The surface that this nanobody covers is built mostly from helices, beside a short strand with an accessible edge and the loop that follows it. It mixes hydrophobic and aromatic side chains with many acidic ones, and it belongs to a DUF3783 domain-containing protein from Clostridium.

The target sequence, which may be one domain of that protein, was: MLLQNNKAILSYSLNDEEKNNISEILNYNCKVVEQSMGKMKIKDILNGLKLEVINSHIPKEKVILFNNFEDEELKKTINLIKSVIQPAPIFAIVTETSIDWTFEHLLEHLIEEREWYRNHSR

The starting nanobody (VHH), 123 residues long, was: EVQLVESGGGLVQPGGSLRLSCAASGFTFSGAFMSWVRQAPGKGLEWVATISPDSSRTDYVDSVQGRFTISRDNAKKSLYLQMNSLRAEDTAVYYCAREPFLLVGVGPSEEKRGQGTLVTVSS

Structure prediction before any mutation:
Amino acid sequence: MLLQNNKAILSYSLNDEEKNNISEILNYNCKVVEQSMGKMKIKDILNGLKLEVINSHIPKEKVILFNNFEDEELKKTINLIKSVIQPAPIFAIVTETSIDWTFEHLLEHLIEEREWYRNHSR
Amino acid sequence: EVQLVESGGGLVQPGGSLRLSCAASGFTFSGAFMSWVRQAPGKGLEWVATISPDSSRTDYVDSVQGRFTISRDNAKKSLYLQMNSLRAEDTAVYYCAREPFLLVGVGPSEEKRGQGTLVTVSS
């Protein structure tokens, strides 16, 4: 059984120029998550399934998710993406916990974390 | 090295209560979102609850809302889960975990969890 060992990058809410810039600088085509896929589990999106649910109203936040990246490569990749996308999207990893969440559930948590950090001094 | 050690599990009757504890070390505990996750026999991991670094935000899976309370003591680097009105379906190994976090914000870059503590709810 594969345990989601394949490296992958998921993107959400990027425009065509941003997607092209990432593809060029990384030499890699991200798997695109559409707004209609919000109720799909992350594992199913990574496996290439597309199930659209009418009336999925999730925020259009720019998100990039990484699956199965080593920490050093992850840091390098994030820096490359930041060089071609401004303002920076939400960056996150897929974990053993989040891989079974729906995309909308994960997005909600990521937005809550970001808002918490924005409201507290660094 | 990050370490998370869960304790407080045991056998309890339906309707009973337990309090789980998690001792944390090897990272800045007071800056991390923390979670409890659980794994019932033969099932995958299920997220249970999350708490913000300053305890100002908590969130729960629907099945435990109103029965479980997540809390933390940053001075003791400890995370807690108060479980009330326990049901047979709460039977699981419970793990203390750092959340999947924003990679460019404050917090660790990877999820880590301990070895778990077994909770059995049975007559």

Every structure and outcome here was computed, and no affinity was measured. Residues are numbered sequentially along each chain, without an antibody numbering scheme. Each variant was made from, and compared with, the best design so far, called the parent sequence.

In the starting model, L103 in the binder's CDR3 lay against target F66, L74 and the F91 to I93 strand, pairing its backbone with F91. CDR1 and CDR2 met target W116, while framework residues covered target E96, T97, W101 and H105.

The first variant, F33Y, ranked lower than the parent sequence. In CDR1, F33 had rested against target E113 and W116. Tyrosine adds only a hydroxyl, which needs room and a polar partner or water. The variant could not be placed reliably on the target, so no contact explained the loss.

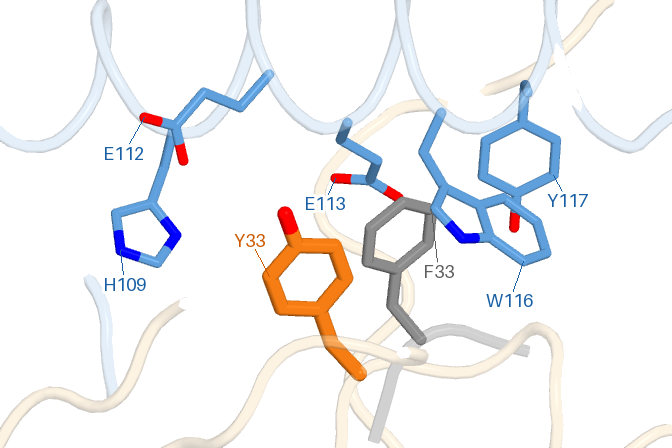
F33Y is shown near target H109, E112, E113, W116 and Y117, with the old side chain gray, the new one orange and the target's residues blue. Each close-up shows one of several predicted models, with close polar atoms joined by dashes; the text goes by what most predictions agree on, which may be fewer bonds.

P100A+L102F+E110Y, all in CDR3, was disfavored by the calculation. Binder P100 had touched target T95, and L102 had lain against target I90, E113 and R114. Replacing binder E110 removed a negative charge near target D71, but the other edits loosened the backbone and enlarged a packed side chain. No dependable pose emerged, and the effects could not be separated.

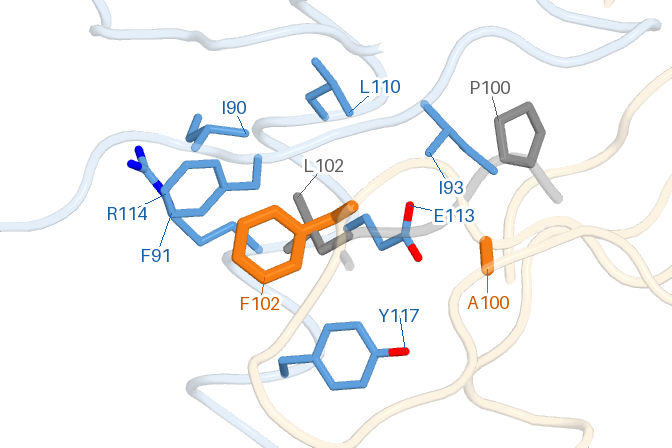
L102F and P100A are shown with target I90, F91, I93, E113 and R114.

V106L+S109T was predicted to be harmless, ranking about level with the parent sequence. CDR3 position 106 made no lasting contact as either valine or leucine. Binder S109 had grazed target D71 and I93, whereas T109 hydrogen-bonded to D71 and touched target L74. These added contacts brought no clear advantage, and the edits were not kept.

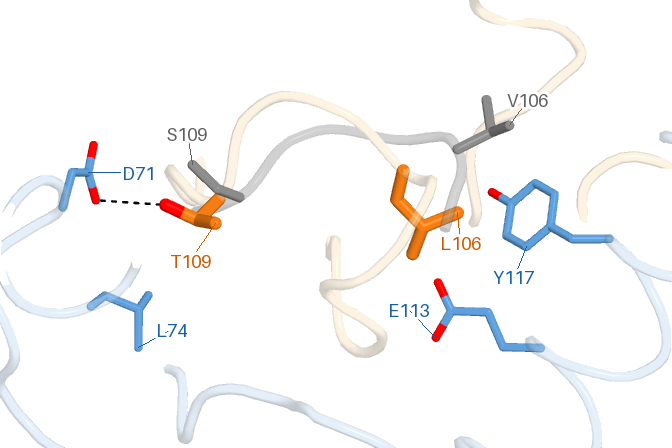
S109T and V106L appear beside target D71, L74, E113 and Y117.

The calculation disfavored D59I+E99K+P100T. D59 in CDR2 and E99 in CDR3 had only brushed target H109 and E113, respectively, while P100 had rested on target T95. The modelled complex was too uncertain to show new contacts. Losing the proline's rigidity was one possible cost, but so was either change in charge.

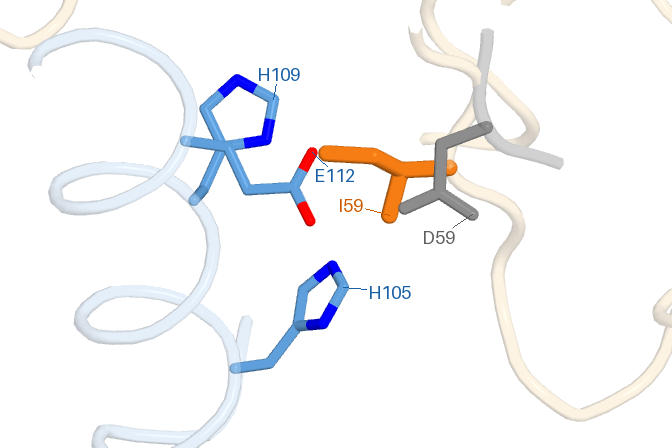
D59I is shown with target H105, H109 and E112.

R57T+P100N+G107L ranked lower. R57 in CDR2 had made only glancing contact with target E112, and G107 in CDR3 had no regular partner. Again the binder found no reliable placement. Alanine, threonine and asparagine at binder position 100 had now all appeared in disfavored variants, suggesting that proline suited the spot beside target T95, although none of those edits had been made alone.

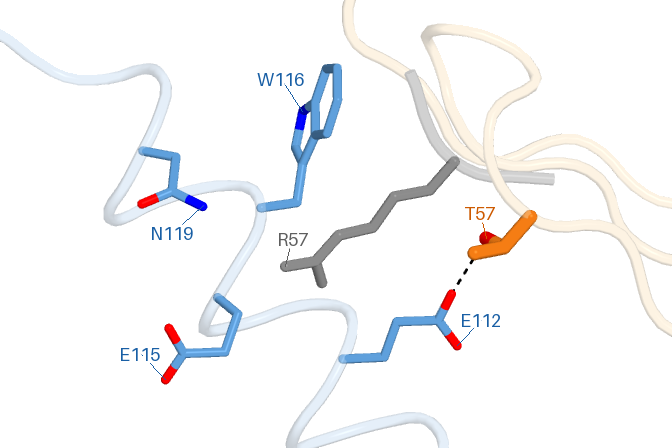
R57T is drawn near target E112, E115, W116 and N119.

F33Y+L103N+E111Y was strongly favored by the calculation and became the parent sequence. The binder shifted on the target. Its Y33 lay against target H109, E112 and E113 and hydrogen-bonded to E112. In CDR3, N103 gave up leucine's hydrophobic contacts and strand pairing for hydrogen bonds to target E113 and the backbone of target L110. Binder Y111 leaned on target E96, where glutamate had touched T95 and bonded to T97.

Elsewhere, binder W47 gained a backbone hydrogen bond to target D100 and binder R57 a salt bridge to target E108, while binder D54 left target W116. No single edit could take the credit. F33Y had been disfavored alone, so an edit that fails in one setting can still belong to a favored combination.

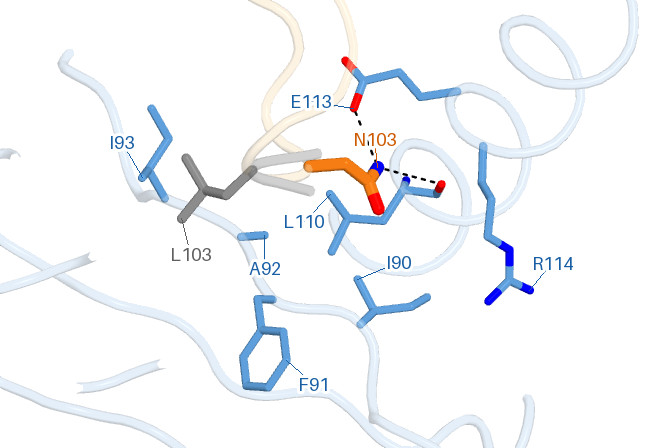
L103N is shown with target I90 to I93, L110, E113 and R114.

F101P+V106Y was predicted to be helpful, and both CDR3 edits were carried forward. F101 had touched target E113 and W116, whereas proline lay against target Y117. Binder position 106 contacted Y117 both before and after. New contacts joined binder R57 to target E112, and binder E99 and Y111 to target T95. Proline may have steadied the loop, or tyrosine offered a broader face to Y117, but neither was tested separately.

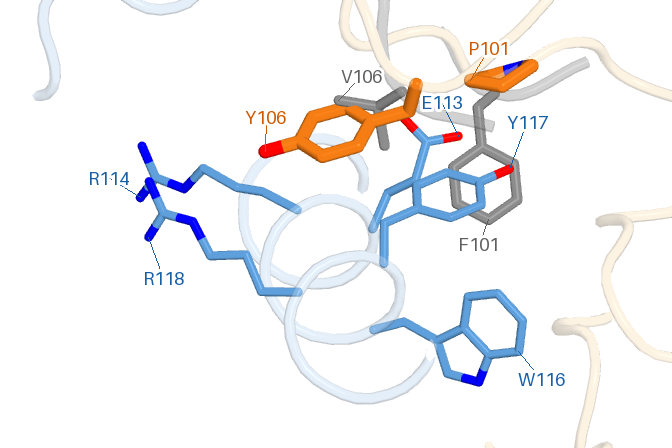
F101P and V106Y appear with target E113, R114, W116 and Y117.

Y111T ranked lower than this parent sequence. The binder's tyrosine had covered target T95 and E96 and hydrogen-bonded to T97. Threonine scarcely reached E96, and the bond from binder E99 to target T95 disappeared too. This single edit suggested that a hydroxyl was not enough without the ring's reach and surface.

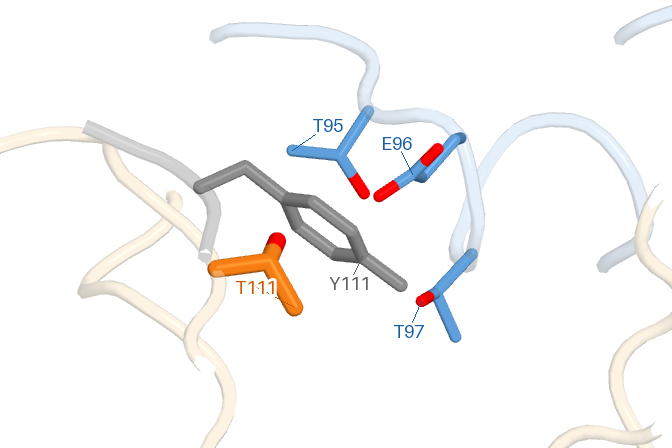
Y111T is shown beside target T95, E96 and T97.

Y111R, at the same position, was predicted to be very harmful. Arginine kept the hydrogen bond to target T97 but lost the packing on T95 and E96, and it formed no salt bridge with that glutamate. Framework L45 also lost target E96, and framework W47 lost its bond to target D100 and its contact with H105. Length and a complementary charge apparently could not replace the aromatic ring.

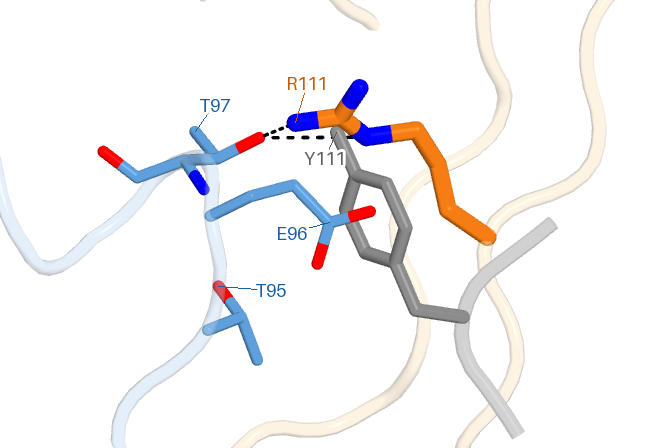
Y111R is shown beside target T95, E96 and T97.

G31D+V104P+Y106L left the ranking essentially unchanged and was not adopted. CDR1 position 31 stayed at the fringe of target W116 and Y117. In the shifted pose, V104 of CDR3 had been pairing its backbone with target F91 and touching L74, I78, F91 and A92. Proline, which has no backbone NH, lost the pairing but still touched L74 and F91. Binder L106 met target E113 and Y117, and new contacts elsewhere, including binder N103 against F91, may have offset the losses.

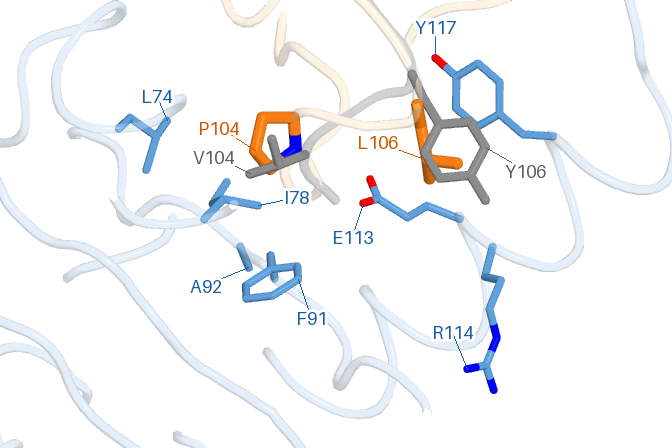
V104P and Y106L are drawn with target L74, I78, F91, A92, E113 and Y117.

The calculation strongly disfavored S35T+R57D+V104E. S35 in CDR1 had lightly touched target T97. Binder R57 had formed salt bridges with target E108 and E112, which aspartate would be expected to repel, and V104E put a charge where valine had faced hydrophobic residues. Either was a plausible cause, but there was no trustworthy pose to check.

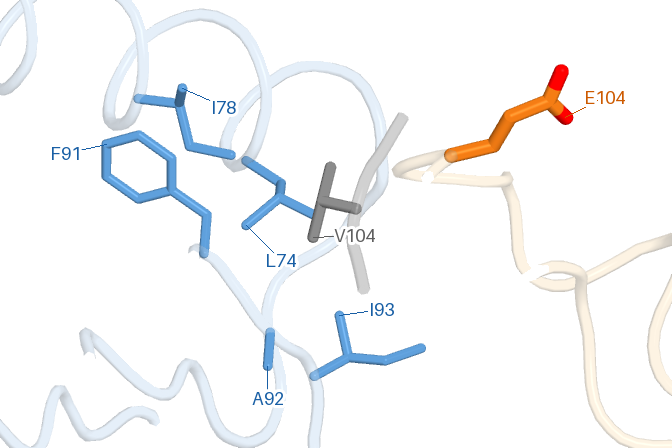
V104E, laid onto the parent sequence's pose, is shown with target L74, I78, F91, A92 and I93.

L102I+S109G+Y111E ranked far lower. Binder L102 had paired its backbone with target I93 and nestled against target W101 and H109, while binder S109 had hydrogen-bonded to target D71. Isoleucine branches closer to the backbone, glycine has no hydroxyl, and glutamate replaced the ring at 111 with a negative charge near target E96. The binder's placement became uncertain. The earlier single edits made position 111 a suspect without clearing the others.

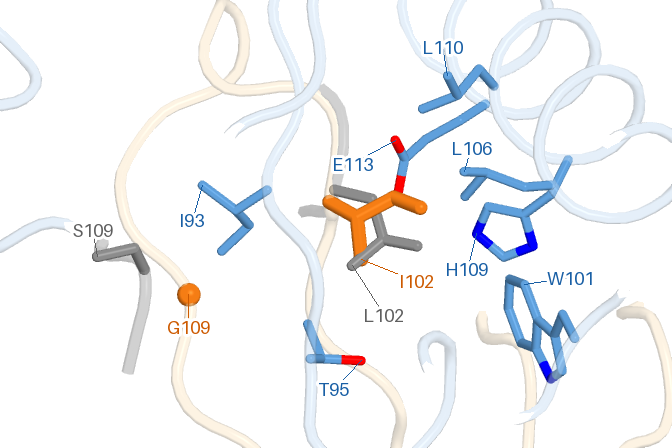
L102I and S109G appear with target I93, T95, W101, H109 and E113.

E99L+L102N was predicted to be very harmful. Binder L99 touched target T97 and W101 but could not reproduce glutamate's hydrogen bonds to T95 and T97. Binder N102 kept the backbone bonds to target I93 and E113, yet exchanged packing on W101 and H109 for target L106 and E113. Since those backbone bonds survived, side-chain chemistry at one or both positions probably accounted for the drop.

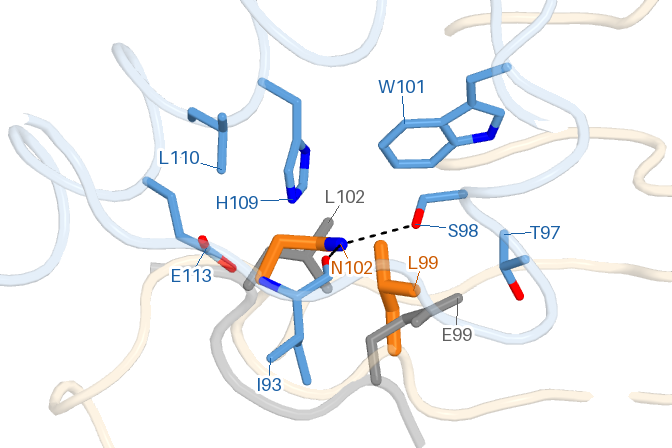
L102N and E99L are shown with target I93, T97, W101, H109 and E113.

P108F ranked higher and joined the parent sequence. The CDR3 proline had made no persistent contact, whereas phenylalanine lay on the target helix bearing D71, L74 and K75. An aromatic ring can cover both a leucine and the carbon stems of charged residues, and this added surface probably supplied the gain, though freeing the backbone may have contributed. Nearby, binder N103 gained target I90, and V104 traded target I78 and A92 for I93.

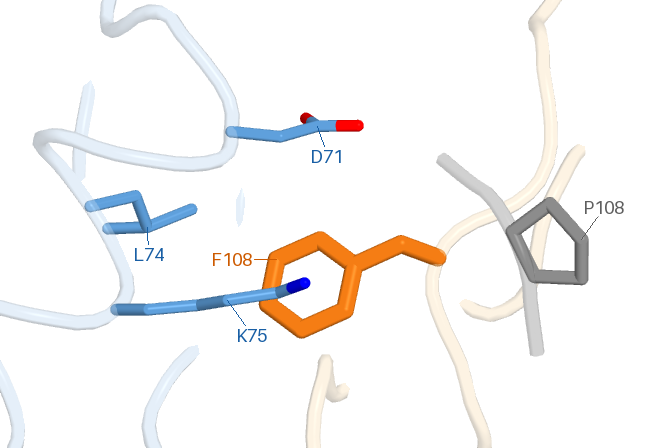
P108F is drawn beside target D71, L74 and K75.

R57F was disfavored by the calculation. The CDR2 arginine had lain along target E108 and E112, forming a salt bridge with E108, while phenylalanine touched only E112. Packing was also lost between binder W47 and target D100, and between binder T50 and target W101. This acidic patch seemed to prefer a positive partner to neutral bulk.

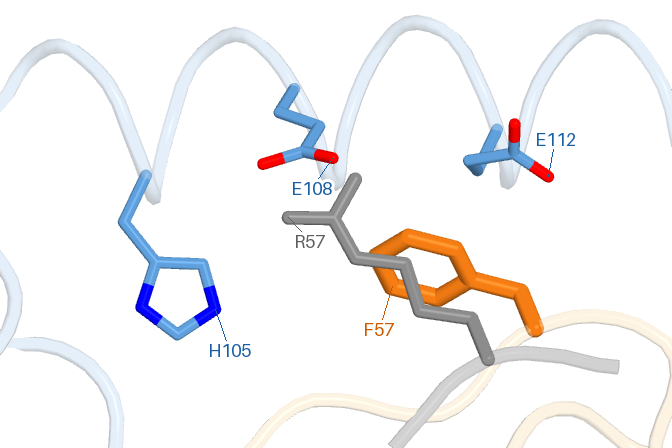
R57F is shown with target H105, E108 and E112.

G31Y+L102S+Y106K ranked far lower than the parent sequence. Binder Y31 gained packing on target W116 and hydrogen bonds to target Y117 and H120. However, S102 lost leucine's pairing with target I93 and its packing on W101 and H109, touching target A92 and bonding to E113 instead. Binder K106 kept none of tyrosine's contacts with target E113, R114 and Y117, and the pairing with target F91 slipped from binder V104 to N103. The disturbance in CDR3 apparently outweighed the new CDR1 contacts.

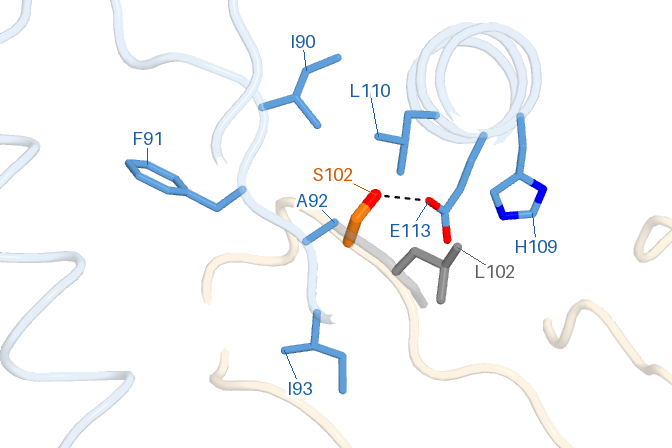
L102S appears with target I90 to I93, H109, L110 and E113.

The best design carried F33Y+F101P+L103N+V106Y+P108F+E111Y. It ranked far higher than the start, and its interface was predicted with confidence.

Its sequence was: EVQLVESGGGLVQPGGSLRLSCAASGFTFSGAYMSWVRQAPGKGLEWVATISPDSSRTDYVDSVQGRFTISRDNAKKSLYLQMNSLRAEDTAVYYCAREPPLNVGYGFSEYKRGQGTLVTVSS

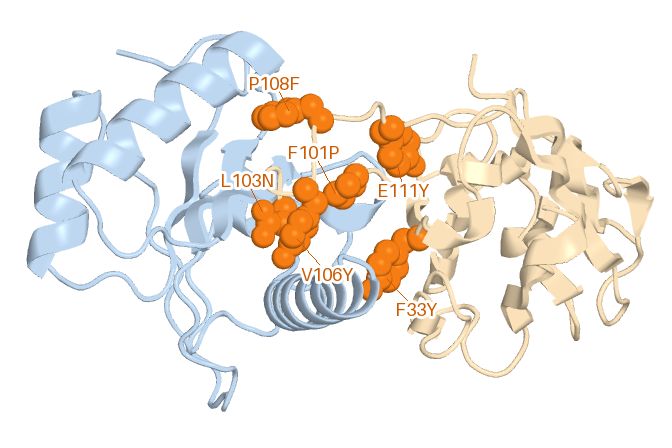
The whole final complex is shown with the target pale blue, the binder pale orange and the side chains that differ from the start as orange spheres.

Overall, the predictions favored a binder whose CDR3 paired with the target's strand, L102 with target I93 and V104 with target F91. Leucine appeared to suit position 102, against target W101 and H109: every variant replacing it ranked lower, though always with other edits present. Position 104 accepted valine or, in one combination, proline. Single edits supported aromatic rings at binder 108, over target D71, L74 and K75, and at binder 111, over target T95 to T97. Binder Y33, P101, N103 and Y106 were supported only as parts of combinations.

Around this core, the favored design had a positive side chain at binder 57 facing target E108 and E112, a hydrogen-bond acceptor at binder 99 for target T95 and T97, and proline at binder 100. Framework L45, W47 and R113, never edited, covered the target between E96 and H105. The predictions argued against replacing the ring at binder 111 with a small or charged residue and against removing the positive charge at 57. Less directly, they argued against polar residues at 102 and a negative charge at 104.